The starting design is a 63-residue minibinder set against a DUF2690 domain-containing protein from Streptosporangium. All structures and outcomes here are computed predictions, and none comes from a binding experiment.

Target sequence: MLAGSVAMTSGPAFALDDPSGRRAAGSDAACYANPSEATCDNTDPEVSGCGKDAFTVSQAYLWHHTEGGTPTVQENAVVELRYSPHCGTNWSKVRVFDGAASVQVHLCRDGFNTCTDLYTVYGSTLAFSDQLYARNVTATAYGACCWGNGAGPAWAEVSG

Starting design: DEKEKQRLIKIIIELAKELNSLITDPEYQIPIDEEFIKDLKKMTNDDLELVIDYLKERIKEAQ

The binder lies along the target strand running from F55 to Q59. In one binder loop, E27 meets target A60, I30 meets V57, and P31 meets T56 and Q59. Binder F36, D39, M43, V51 and Y54 surround target F55, and D39 also forms a salt bridge with target R82. From helix 3, binder L50 and V51 rest on target P85, while D47 sits against the like-charged target D53.

Each variant is compared with the incumbent, the best design so far. Swaps always name binder residues.

## Variant 1

Y28->Q with I30->V gives a large predicted loss. In the binder's loop, Y28 only grazes target V57, S58, E157 and S159, while I30 rests on V57. Both swaps remove hydrophobic surface, but the variant has no reliable pose to show whether that matters. The starting design stays.

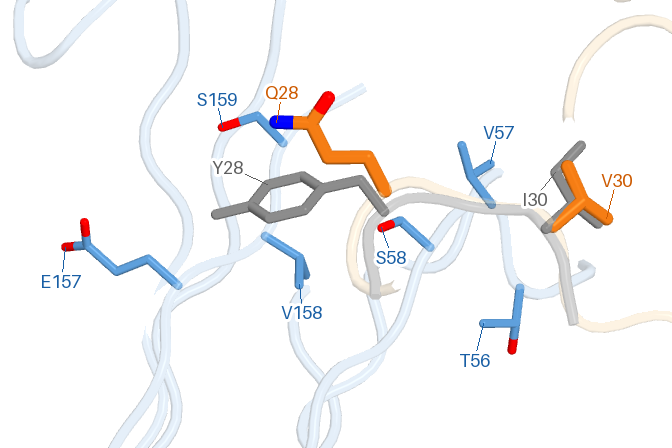
Y28->Q and I30->V, overlaid on the earlier pose, with old side chains in gray, new ones in orange, and target T56 to S58 and E157 to S159 in blue. The close-ups each come from a single predicted structure, whose polar contacts are dashed; the text goes by what most predictions agree on, which may be fewer bonds.

## Variant 2

A large predicted loss follows Y28->L and D39->T, and both are dropped. No dependable pose emerges. Binder D39, in helix 2, lies on target A54 and F55 and pairs with R82. Neutral threonine cannot keep that salt bridge, a plausible cost, although the leucine may also contribute.

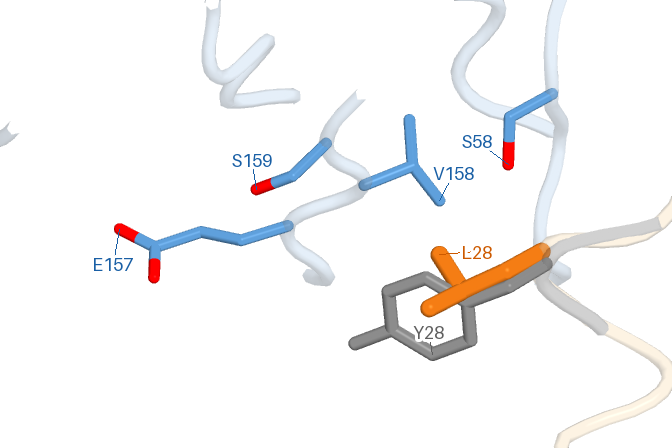
Y28->L, overlaid on the earlier pose, near target S58, E157, V158 and S159.

## Variant 3

Combining M43->Q and V51->L produces a large predicted loss, leaving the incumbent in place. Binder M43 covers target D53 and F55, and V51 touches F55 and P85. The variant cannot be placed with confidence. A polar amide may suit the phenyl ring poorly, or the longer leucine may crowd it.

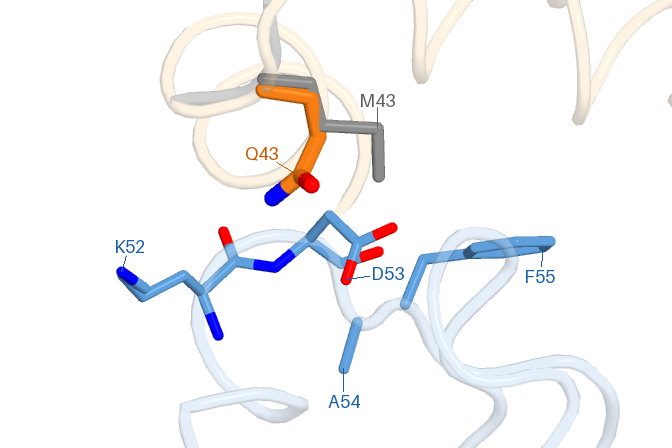
M43->Q, overlaid on the earlier pose, beside target K52 to F55.

## Variant 4

P31->S and Y54->K are set aside after a large predicted loss. Binder P31 rests on target T56 and Q59, and Y54 on the hydrophobic group of F55, V57 and Y83. With the pose uncertain, one can only infer that serine loosens the loop or that lysine brings charge to a surface suited to a ring.

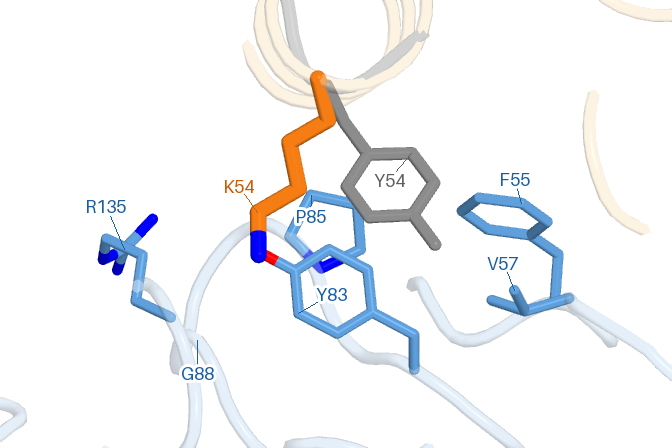
Y54->K, overlaid on the earlier pose, among target F55, V57, Y83, P85 and R135.

## Variant 5

P31->T with Y54->M also brings a large predicted loss and is discarded. Again no firm pose is found. Methionine stays hydrophobic but lacks tyrosine's flat face for target F55, V57 and Y83, while threonine lacks proline's backbone constraint. Either could be responsible.

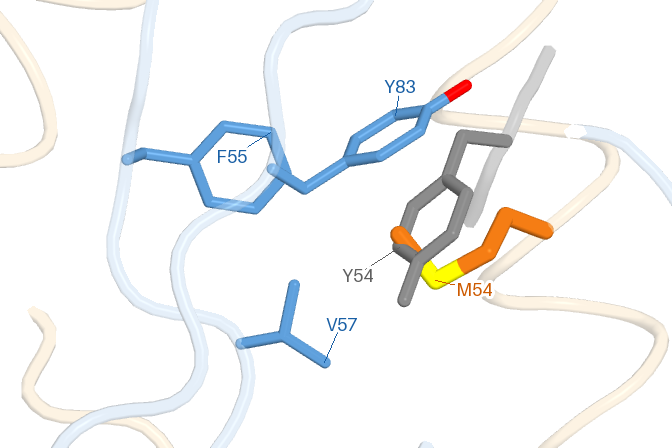
Y54->M beside target F55, V57 and Y83.

## Variant 6

T24->D and Y28->R yield a predicted gain and become part of the incumbent. Binder position 24 makes no lasting target contact before or after. R28 settles against target S159, which tyrosine only brushed. Nearby, binder I30 gains a hydrogen bond between its backbone and that of target V57, and P31 adds contact with S58. The loop appears to sit closer along the strand, though neither swap is tested alone.

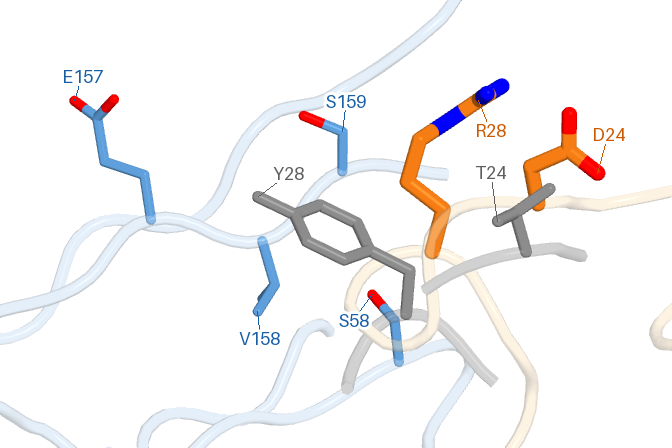
Y28->R and T24->D, with target S58, E157, V158 and S159.

## Variant 7

The result of E27->Q, I30->V and L50->I is a large predicted loss, so none is kept. Binder Q27 still meets target A60, and I50 still meets P85. V30, however, only skims target T56 and V57 and lacks isoleucine's backbone hydrogen bond, while binder D47 stops packing against target D53. A looser fit may explain the loss, but it cannot be assigned to one swap.

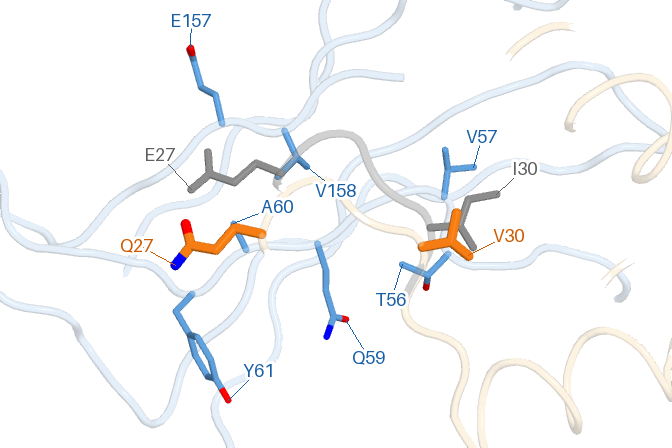
E27->Q and I30->V near target T56, V57, Q59, A60 and Y61.

## Variant 8

P31->K plus R58->S leads to a large predicted loss, and the incumbent holds. Binder P31 lies across target T56, S58 and Q59, whereas R58, in helix 3, only grazes target V57 and G160. The variant has no trustworthy pose. Trading a compact, well-seated ring for flexible lysine seems the likelier cost.

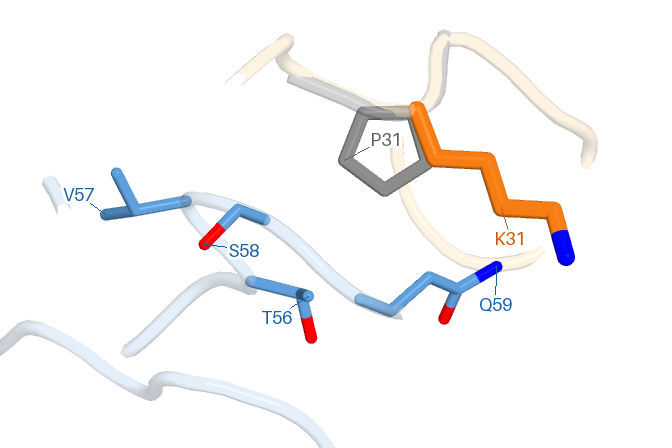
P31->K, overlaid on the earlier pose, along target T56 to Q59.

## Variant 9

With D47->T and V51->A, the design takes a large predicted loss and is not carried forward. Threonine removes the like charge beside target D53, and alanine offers less surface to target F55 and P85. Any electrostatic relief is not enough, and without a settled pose the cause remains open.

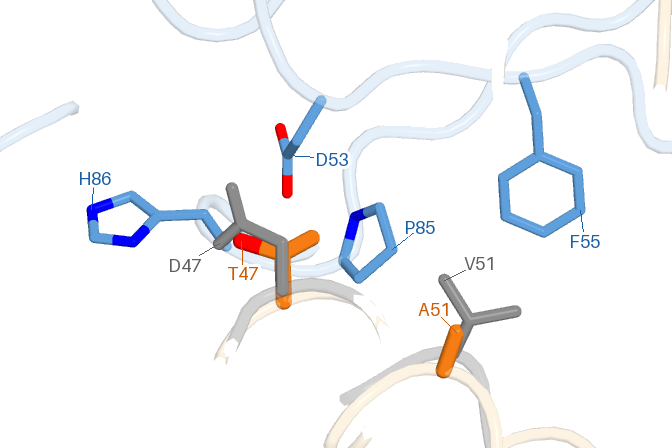
D47->T and V51->A, overlaid on the earlier pose, with target D53, F55, P85 and H86.

## Variant 10

P31->D and D47->A make for a large predicted loss, and neither is retained. Aspartate puts a charge where proline meets target T56, S58 and Q59, and alanine shortens the side chain touching target D53. No reliable placement results, consistent with a need for either original residue.

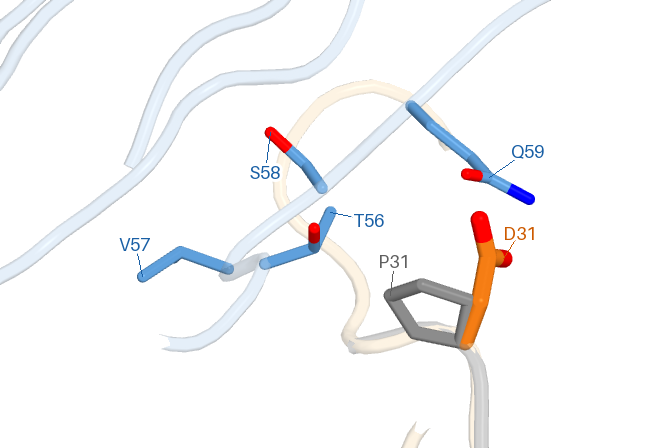
P31->D, overlaid on the earlier pose, along target T56 to Q59.

## Variant 11

Pairing P31->S with D47->W gives a large predicted loss, so the incumbent stands. The pose is again unresolved. Tryptophan may be too bulky beside target D53, but serine also removes the proline from the target strand, as in variant 4, so the effects cannot be separated.

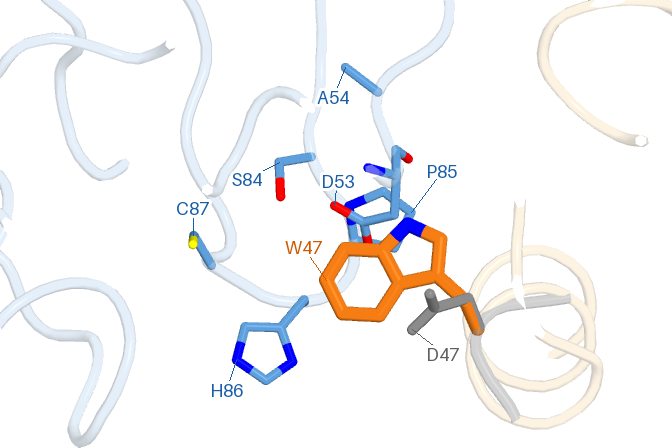
D47->W, overlaid on the earlier pose, near target D53, A54 and S84 to C87.

## Variant 12

E27->F, R28->S and D47->K together incur a large predicted loss and are dropped. The original residues touch target A60, S159 and D53, respectively. Lysine could in principle pair with D53, but no credible pose supports this, and serine gives up the reach of binder R28.

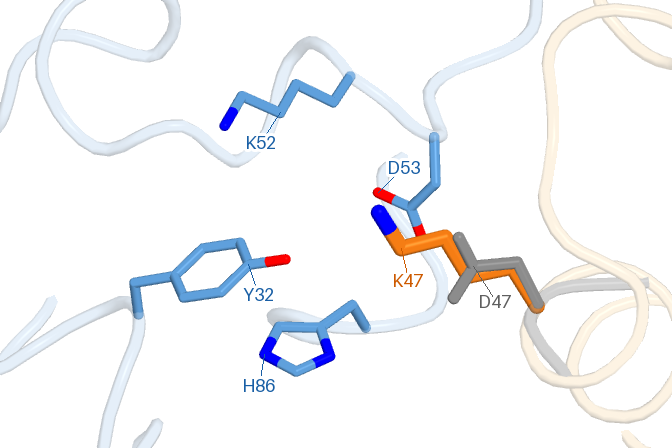
D47->K, overlaid on the earlier pose, with target Y32, K52, D53 and H86.

## Variant 13

A predicted gain comes from T44->P and E57->W, and both are adopted. Neither original residue has a stable target contact, nor does the new P44. Binder W57 reaches from helix 3 to target N136 and V137, where its broad ring plausibly buries fresh surface. Binder M43 adds target A54 and D47 adds H86, while I30 loses its backbone bond to V57 and P31 leaves S58. Tryptophan is the more visible contributor, but proline may help by stiffening its loop.

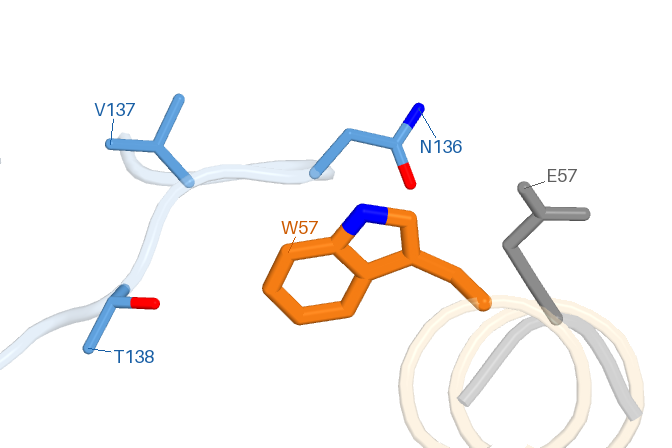
E57->W beside target N136, V137 and T138.

## Variant 14

F36->S, M43->S and Y54->K cause a large predicted loss, leaving the incumbent unchanged. All three original residues touch target F55. Binder M43 also covers target D53, A54 and P85, and Y54 covers V57 and Y83. The polar replacements probably dismantle this hydrophobic cluster, and no convincing pose remains.

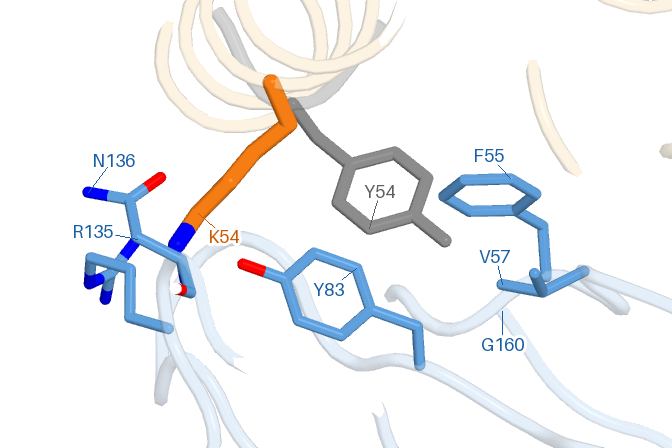
Y54->K, overlaid on the earlier pose, among target F55, V57, Y83, R135, N136 and G160.

## Variant 15

E27->G, I30->V and V51->A deliver a predicted gain and form the new incumbent. Binder G27 gives up packing on target A60, keeps a backbone hydrogen bond to S58, and adds one to the backbone of S159, perhaps through glycine's flexibility. V30 still rests on target V57, and A51 on F55 and P85. Binder P31 regains target S58 and L40 reaches F55, while D39 leaves A54 and Y54 leaves F55. Both V30 and A51 appeared in earlier losses, so their value seems to depend on the accompanying residues.

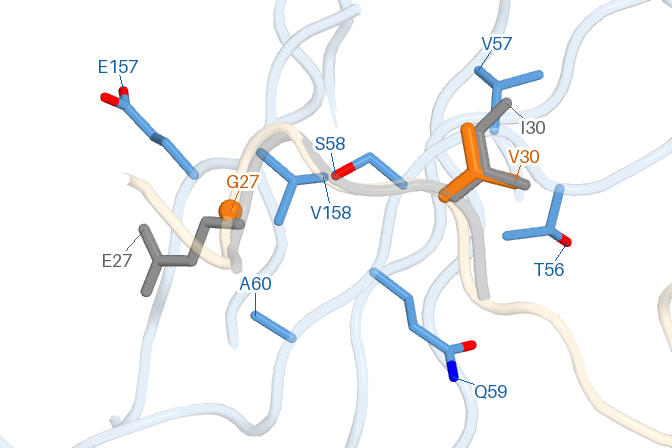
E27->G and I30->V along target T56 to A60, with E157 and V158.

## Variant 16

P44->T with D47->I ends in a large predicted loss and is not kept. Binder P44 only brushes target D53, while D47 lies against D53 and H86. The variant lacks a dependable pose. Since threonine occupied position 44 in earlier incumbents, suspicion falls more on isoleucine, which may fit these polar neighbours poorly.

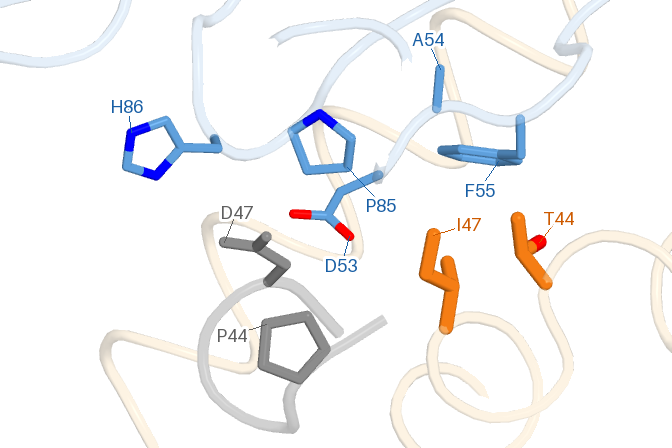
D47->I and P44->T, overlaid on the earlier pose, near target D53, A54, F55, P85 and H86.

## The resulting design

Variant 15 is the best overall, with a confidently modelled interface and a large predicted gain over the start. It carries T24->D, E27->G, Y28->R, I30->V, T44->P, V51->A and E57->W.

Final design: DEKEKQRLIKIIIELAKELNSLIDDPGRQVPIDEEFIKDLKKMPNDDLELAIDYLKWRIKEAQ

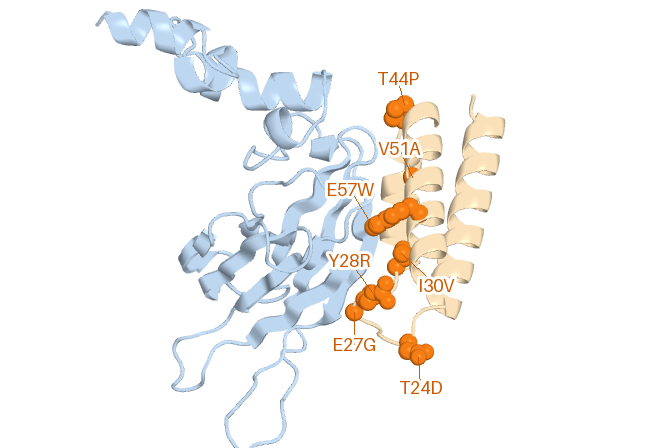
The final complex, with the target in pale blue, the binder in pale orange, and side chains that differ from the start as orange spheres.

## What this target wants

The predictions favor a hydrophobic collar around target F55, supplied by binder F36, L40, M43 and a small A51, with acidic D39 alongside to pair with target R82. Helix 3 contributes L50 on target P85 and aromatic rings further along: Y54 on target V57 and Y83, and W57 on N136 and V137.

Along the target strand, they favor a close-fitting binder loop. G27 and Q29 make backbone hydrogen bonds to target S58, G27 also bonds to S159, V30 covers V57, and P31 spans T56 to Q59.

They argue against polar swaps around target F55 and against replacing binder P31 or Y54. Binder D47 is also best left alone: despite its like charge with target D53, every variant replacing it is a predicted loss, which the contacts do not fully explain. All swaps come in combination, so these preferences are inferences about groups of changes.